Client: Which surface of the target does the binder cover?

Consultant: A long, mostly hydrophobic face formed by the helices of a phasin family protein. The minibinder lays two helices along it.

Client: Here is the target sequence: MEYKDFLETMRSFYKMGFGVSKTSLDLMKVAADSYVSLYEVYLRQVVPSEVFDSVKKSVEMYSESQAKVFENFRKLLDQLEKQQDEIFKRMIELTEKAQKKEKQ

And the starting binder: DDLDDIRDVVSEVFGLIMRFWKLPQDLMKDFIDENEDDLDDELLDLFLLFLKNSEKVADAEKDFFDRFFGGDDDD

Predicted structure:
């Protein structure tokens, strides 16, 4: 009985942990996008106006690559969450099996 | 200046995330230590695997932060 209550508490913690991590990833992306925007402003001040379109395109390509990196890490977090979910289900299954054995 | 402030906030948030992952790891370690004699071997192996995977998540997130925002290596 105590093991099942403990396991449900642990489930709540790790589910909240993955939620916090995904939210924090979103905040980190906002910060990264802000760095890219400031860098574009700086470049426009130091390059001739004839190359502004080229600068804009390069910044856009970098931003797309950056978004893919964050998306790929989010997918990794989803995979790890699924792995923890499977381990948790197995722990519950074995805990219930052990309780049935004891009671016969 | 403003970039330094943003980096400081991100670093503080990341520190809180790492402490947040550590709490359930410590709770699982304490539970295992207190109940090791009562756990059969298969269930104990699952608790240890759960703990190992939790540490893997924390390590992956640390590696991501260091790779993307970590400009503090001194080489």
């Amino acid at each position: 009985m105590e093991y099942k209550d403990f396991l449900e508490t642990m489930r709540s913690f790790y589910k909240m942990g993955f939620g916090v991590s995904k939210t924090s990833l979103d905040l980190m992306k906002v910060a990264a996008d802000s760095y890219v925007s400031l860098y574009e402003v700086y470049l426009r001040q130091v390059v001739p106006s004839e190359v502004f379109d080229s600068v804009k395109k390069s910044v856009e390509m970098y931003s797309e690559s950056q978004a893919k990196v964050f998306e790929n890490f989010r997918k990794l977090l989803d995979q790890l969450e699924k792995q923890q979910d499977e381990i948790f289900k197995r722990m519950i299954e074995l805990t219930e099996k052990a309780q049935k054995k004891e009671k016969q | 200046d403003d970039l330094d402030d943003i980096r400081d906030v991100v670093s503080e948030v990341f520190g809180l995330i790492m402490r947040f992952w550590k709490l359930p790891q410590d709770l699982m370690k304490d539970f295992i230590d207190e109940n090791e004699d009562d756990l059969d071997d298969e269930l104990l192996d699952l608790f240890l695997l759960f703990l190992k995977n939790s540490e893997k998540v924390a390590d992956a997130e640390k590696d991501f932060f260091d790779r993307f925002f970590g400009g503090d290596d001194d080489d």

How should I read your answers?

Consultant: Every structure and binding effect here is a computed prediction, with no laboratory measurement behind it. Each variant makes one substitution in the binder and is compared with the best design so far, initially the starting one.

Client: The binder's F68, on its second helix, rests against target Q66, V69 and F70. Does F68->L gain or lose affinity?

Consultant: Neither, by prediction. Leucine keeps only the contact with F70, which suggests the ring's wider reach adds little. F68 stays.

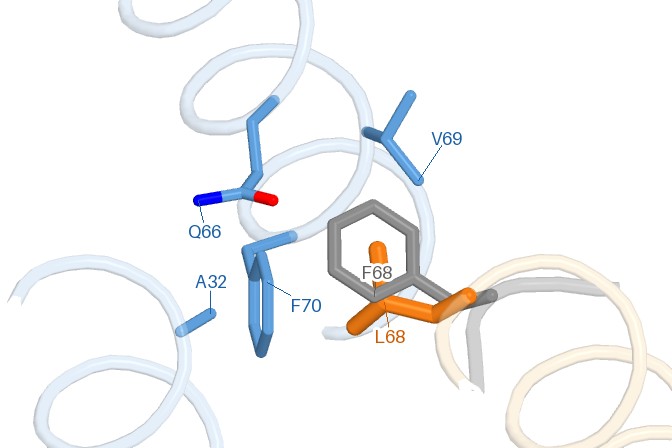
F68->L near target Q66, V69 and F70, with the old side chain gray, the new one orange and target residues blue. Each close-up shows one of several predicted models, with close polar atoms joined by dashes; only those that persist from model to model count as bonds in the text.

Client: Binder E42, early in the second helix, forms a salt bridge with target R90 and touches L94. Is E42->F expected to increase affinity?

Consultant: No, a decrease is expected, and the variant has no reliable bound structure. Phenylalanine cannot pair with arginine's positive charge, which may explain the loss.

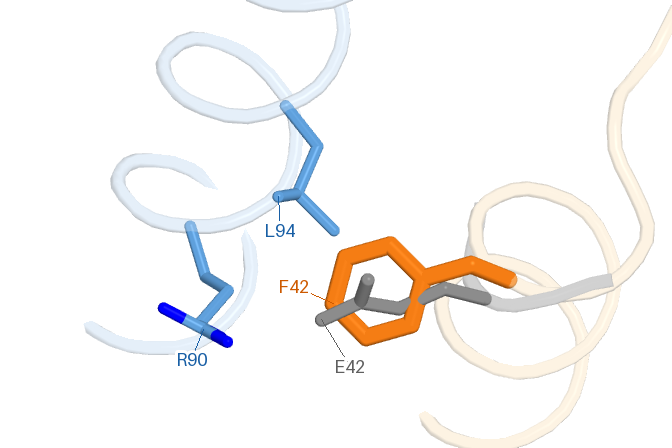
E42->F laid onto the earlier design's pose, beside target R90 and L94.

Client: Further along that helix, F50 packs against target Y14, Q84, I87 and M91, with a backbone hydrogen bond to Q84. How does F50->Y affect binding strength?

Consultant: Predicted strength is essentially unaffected. Tyrosine lies against target M10, Y14 and Q84, apparently trading one set of contacts for an equivalent one. It is not adopted.

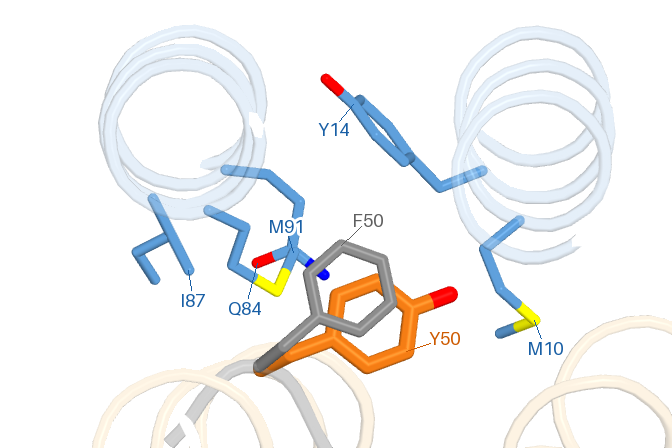
F50->Y among target M10, Y14, Q84, I87 and M91.

Client: On the binder's first helix, F31 sits against target Y3 and F6. What is your verdict on F31->M?

Consultant: Unfavourable; predicted binding goes down, and no convincing pose emerges. Methionine is hydrophobic, but its flexible chain probably substitutes poorly for a flat ring against two aromatic residues.

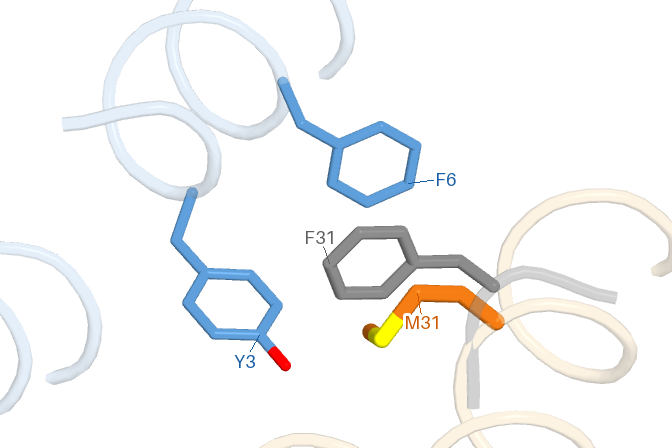
F31->M beside target Y3 and F6.

Client: Does F31->V, at that same contact with target Y3 and F6, sacrifice binding strength?

Consultant: Yes, predicted strength is sacrificed, and the binder's placement is again uncertain. Valine is short and presumably cannot cover those rings. F31 remains.

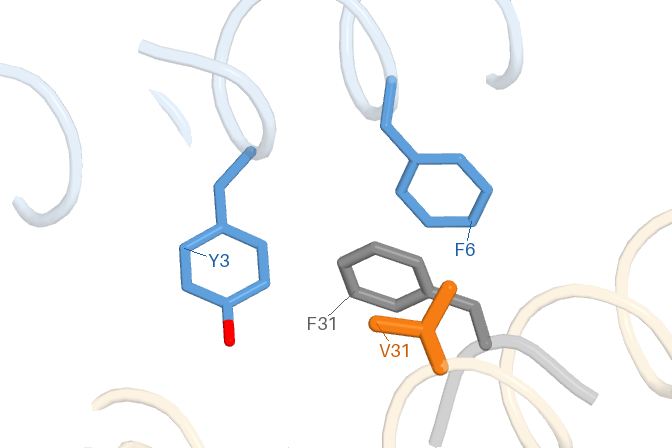
F31->V beside target Y3 and F6.

Client: The binder's F65, on the second helix, touches target M28. How does predicted affinity change with F65->I?

Consultant: It holds steady, although isoleucine makes no consistent contact with the target. The original contact seems dispensable, perhaps because binder F14 and F69 also cover M28. The starting design stands.

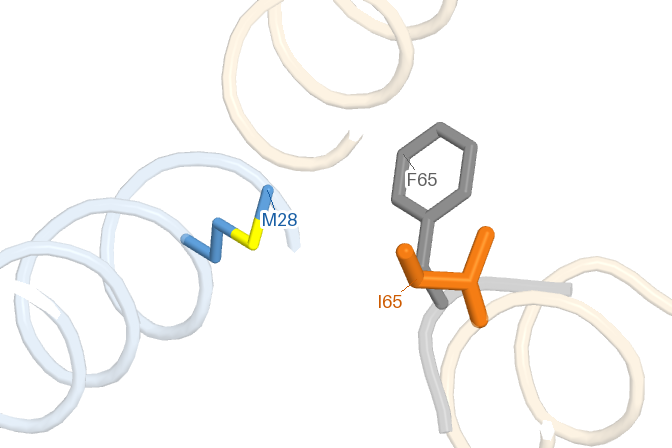
F65->I near target M28.

Client: Return to binder F50, amid target Y14, Q84, I87 and M91. Would F50->Q lose or gain affinity?

Consultant: The prediction shows neither gain nor loss. Glutamine hydrogen-bonds to target Y14 and packs against it, I87, F88 and M91, while binder L27 reaches target M10. The ring appears replaceable, but this substitution is not kept.

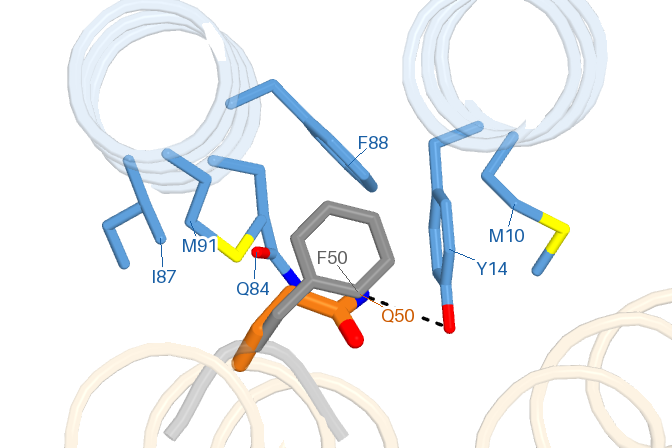
F50->Q among target M10, Y14, Q84, I87, F88 and M91.

Client: Should we expect F50->A, in that same cluster, to increase affinity?

Consultant: Yes, an increase is expected, and this becomes the best design so far. Residue 50 now makes only backbone hydrogen bonds, to target Y14 and Q84. Binder L27 gains target M10, binder F47 gains target F6, and binder M28 exchanges target F6 for F88. Removing bulk may let the surrounding helices settle together better.

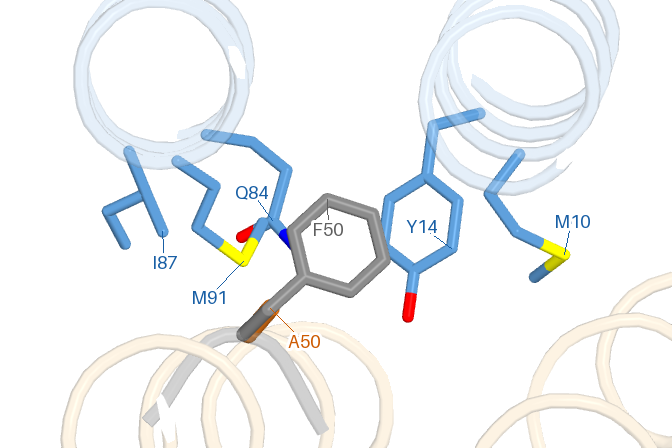
F50->A among target M10, Y14, Q84, I87 and M91.

Client: With the binder's A50 bonding through its backbone to target Y14 and Q84, what is the impact of A50->M?

Consultant: Predicted binding strength decreases. Methionine packs against target Y14, Q84, I87 and F88, but binder M28 loses target F88, and binder N35 loses a hydrogen bond to target Y3. Refilling the space seems to disturb contacts elsewhere, so A50 stays.

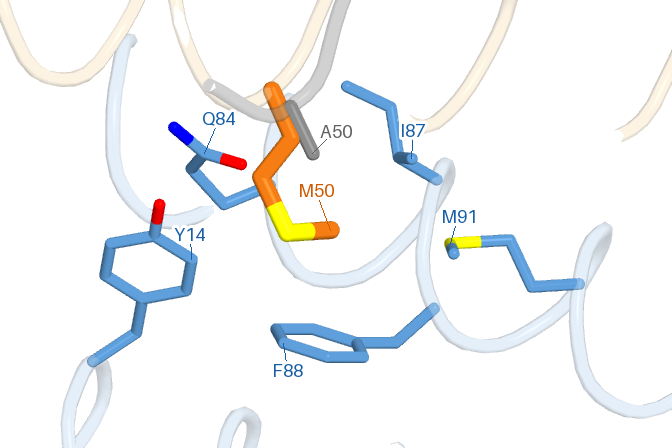
A50->M among target Y14, Q84, I87, F88 and M91.

Client: Binder F31 still lies against target Y3 and F6. How would you judge F31->P?

Consultant: Unfavourable; modelled binding drops, with no dependable pose. Like methionine and valine, proline lacks the aromatic ring. It also cannot donate a backbone hydrogen bond and may distort the helix.

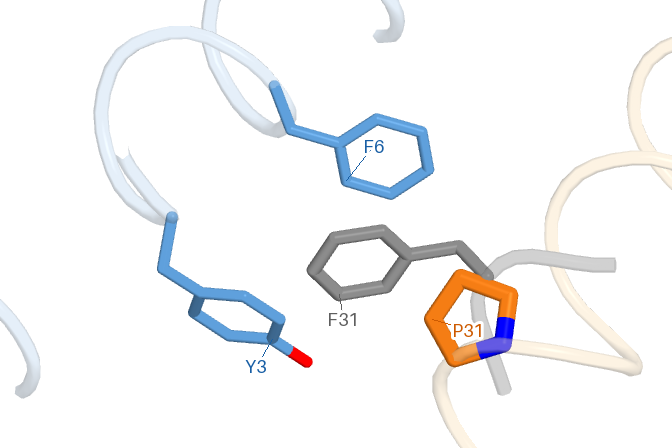
F31->P beside target Y3 and F6.

Client: Late in the binder's second helix, F69 touches target M28, A31 and Y35. Does F69->Y cost binding strength?

Consultant: No, predicted strength is preserved. Tyrosine keeps M28 and A31 and hydrogen-bonds to the backbone of M28, but leaves Y35. The gain and loss may cancel, and F69 is retained.

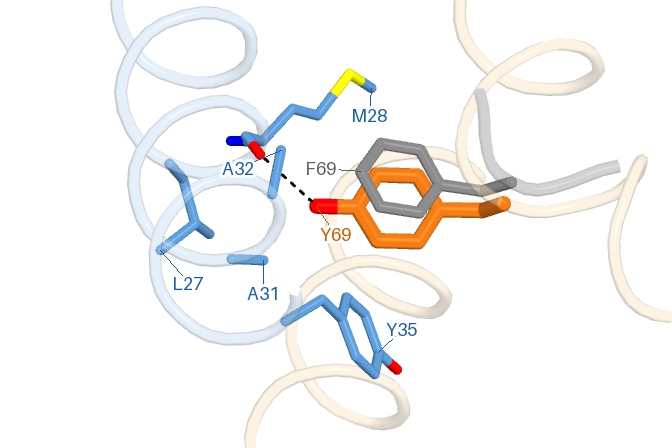
F69->Y near target L27, M28, A31, A32 and Y35.

Client: Binder N53, midway along the second helix, only grazes target Q84 and I87. What happens to predicted affinity with N53->P?

Consultant: It stays about level. Proline packs against target L80, Q84 and I87. Binder I17, P24 and Q25 gain contacts, while binder S54 loses a hydrogen bond to target Y14. New packing might offset proline's usual strain in a helix. N53 stays.

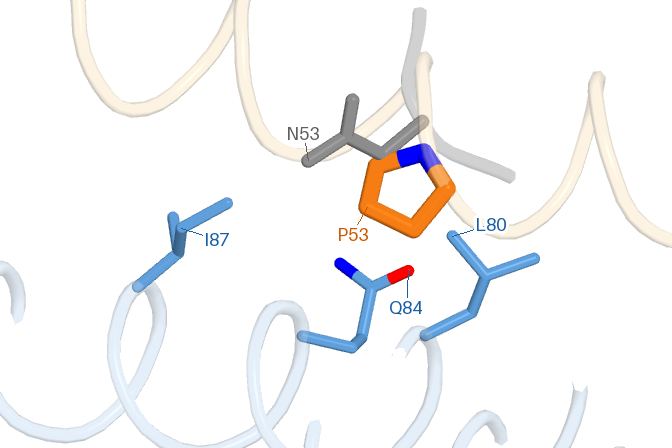
N53->P near target L80, Q84 and I87.

Client: W21, on the binder's first helix, lies over target Y14, G17 and F18 and hydrogen-bonds to S21. Is affinity gained or lost with W21->A?

Consultant: A great deal is lost in the prediction, and no trustworthy pose remains. Glycine has no side chain, so target G17 probably leaves a hollow that tryptophan fills. Alanine can neither fill it nor supply the ring's hydrogen bond.

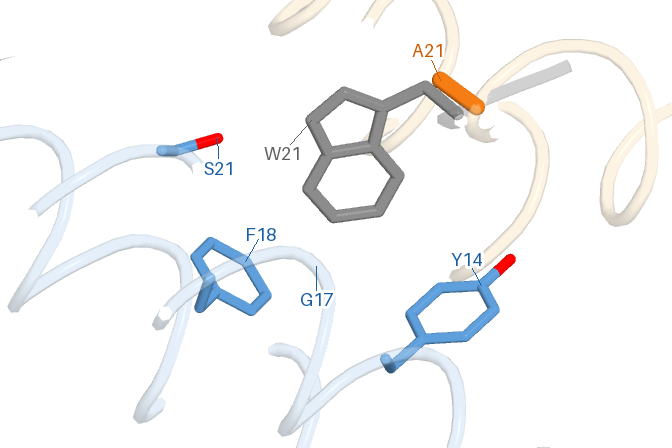
W21->A laid onto the earlier design's pose, near target Y14, G17, F18 and S21.

Client: On the second helix, binder F64 meets target L25, V69, F70 and F73. Is F64->I expected to raise affinity?

Consultant: Yes, a large increase is expected, making this the best design so far, with A50 carried along. Isoleucine keeps target L25, F70 and F73 and exchanges V69 for M28. Binder I17, P24 and M28 gain target V20, F13 and Y14 respectively, though binder S54 and E61 each lose a hydrogen bond. A compact, branched side chain plausibly fits this hydrophobic pocket better.

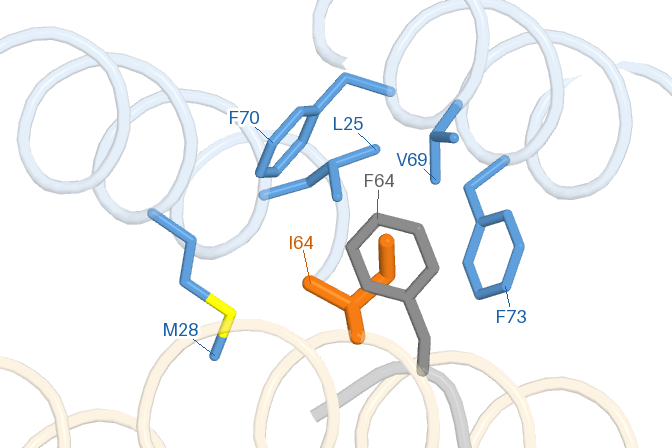
F64->I among target L25, M28, V69, F70 and F73.

Client: Binder V10, on the first helix, touches target M28. What does V10->F do to binding strength?

Consultant: Predicted strength decreases sharply. The ring reaches target L27, M28 and A31, and binder E61 regains its hydrogen bond to target S21. However, binder I6 loses target A31 and Y35, and binder L3 loses its backbone bond to Y35. The bulk probably pries that end of the helix away. V10 stays.

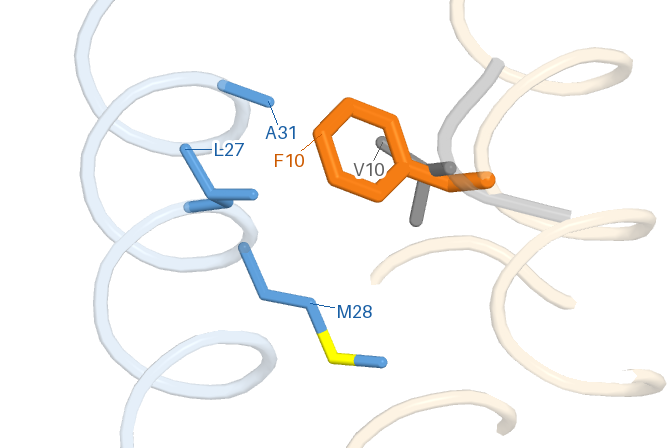
V10->F against target L27, M28 and A31.

Client: The binder's L23, also on the first helix, leans on target F13. What verdict does L23->I get?

Consultant: Neutral; predicted binding is flat. Isoleucine keeps that contact, and binder F20 now touches F13 too. The similarly sized side chains seem interchangeable, so L23 is left in place.

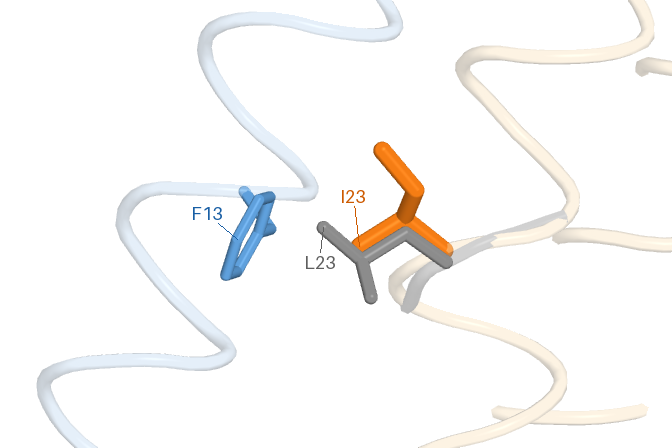
L23->I beside target F13.

Client: Does L23->M, facing the same target F13, give up any strength?

Consultant: No, modelled strength is maintained. Methionine also rests on F13, suggesting that this spot accepts various medium hydrophobic side chains. It is not carried forward.

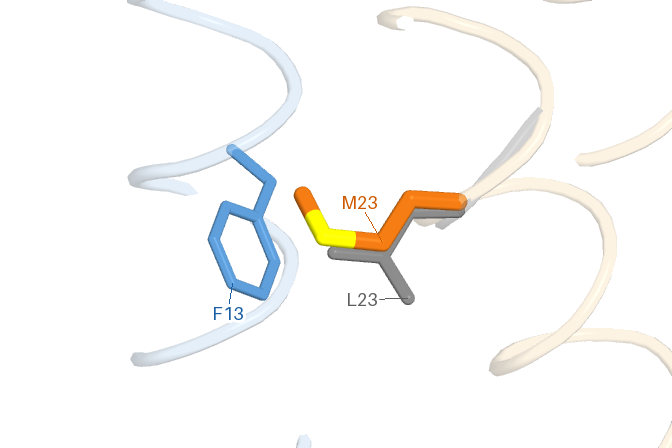
L23->M beside target F13.

Client: Binder A50 now has just a backbone hydrogen bond to target Y14. How does predicted affinity respond to A50->Q?

Consultant: It falls steeply. Glutamine hydrogen-bonds to target Y14 and Q84 and packs against I87 and M91. Amid other rearrangements, binder M28 loses target Y14, binder F47 loses target F6, and binder N53 loses its bond to target Q83. Glutamine only matched phenylalanine earlier, so trailing alanine fits the idea that this site has little room.

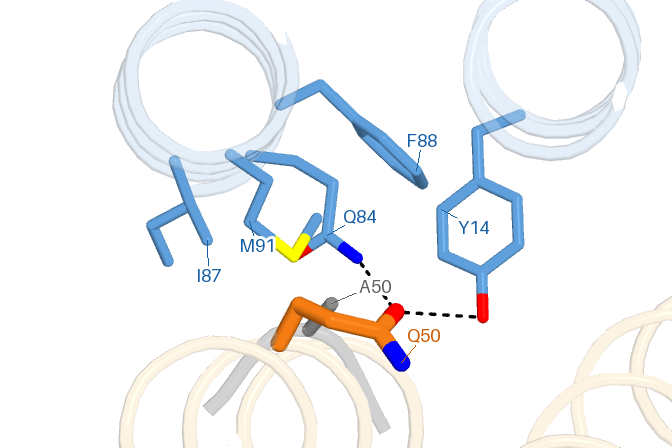
A50->Q among target Y14, Q84, I87, F88 and M91.

Client: Binder E42 still pairs with target R90 and touches L94. Does E42->V lose or gain affinity?

Consultant: It is predicted to lose affinity. Valine keeps L94 but cannot form the salt bridge. Binder S54 gains a hydrogen bond to target Y14, while binder N53 loses one to target Q83. With phenylalanine also unfavourable, the missing charge is the likeliest cause.

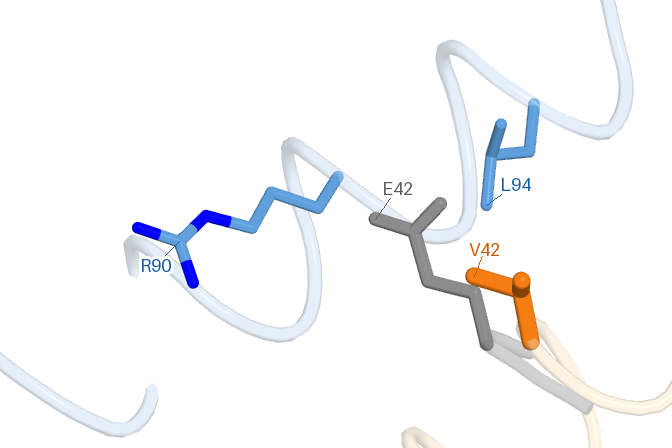
E42->V beside target R90 and L94.

Client: Which design comes out best overall?

Consultant: The one carrying F50->A and F64->I. It is predicted to bind far better than the starting design, with a confidently modelled interface.

Its sequence is: DDLDDIRDVVSEVFGLIMRFWKLPQDLMKDFIDENEDDLDDELLDLFLLALKNSEKVADAEKDIFDRFFGGDDDD

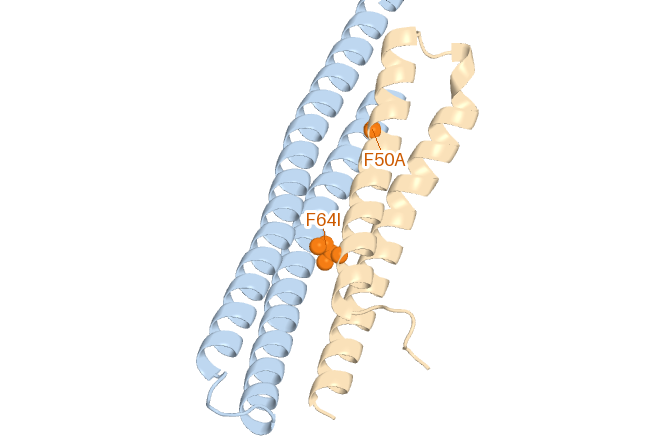
The final complex, with the target pale blue, the binder pale orange and the substituted side chains A50 and I64 as orange spheres.

Client: What does this target want from a binder?

Consultant: The predictions favor keeping three anchors on the binder: tryptophan at 21 over target G17 and F18, phenylalanine at 31 against target Y3 and F6, and glutamate at 42 opposite target R90. They also favor compact side chains at three seemingly tight sites: alanine at 50 beside target Y14, isoleucine at 64 among target L25, M28, F70 and F73, and valine at 10 against target M28. Binder positions 23, 53, 65, 68 and 69 tolerate the substitutions tried, without predicted gain.

The predictions argue against removing those anchoring rings, losing the salt bridge, or adding bulk at binder positions 10 and 50. A larger side chain can touch more of this target while costing its neighbours their contacts, so judge each substitution by the fit of the whole interface.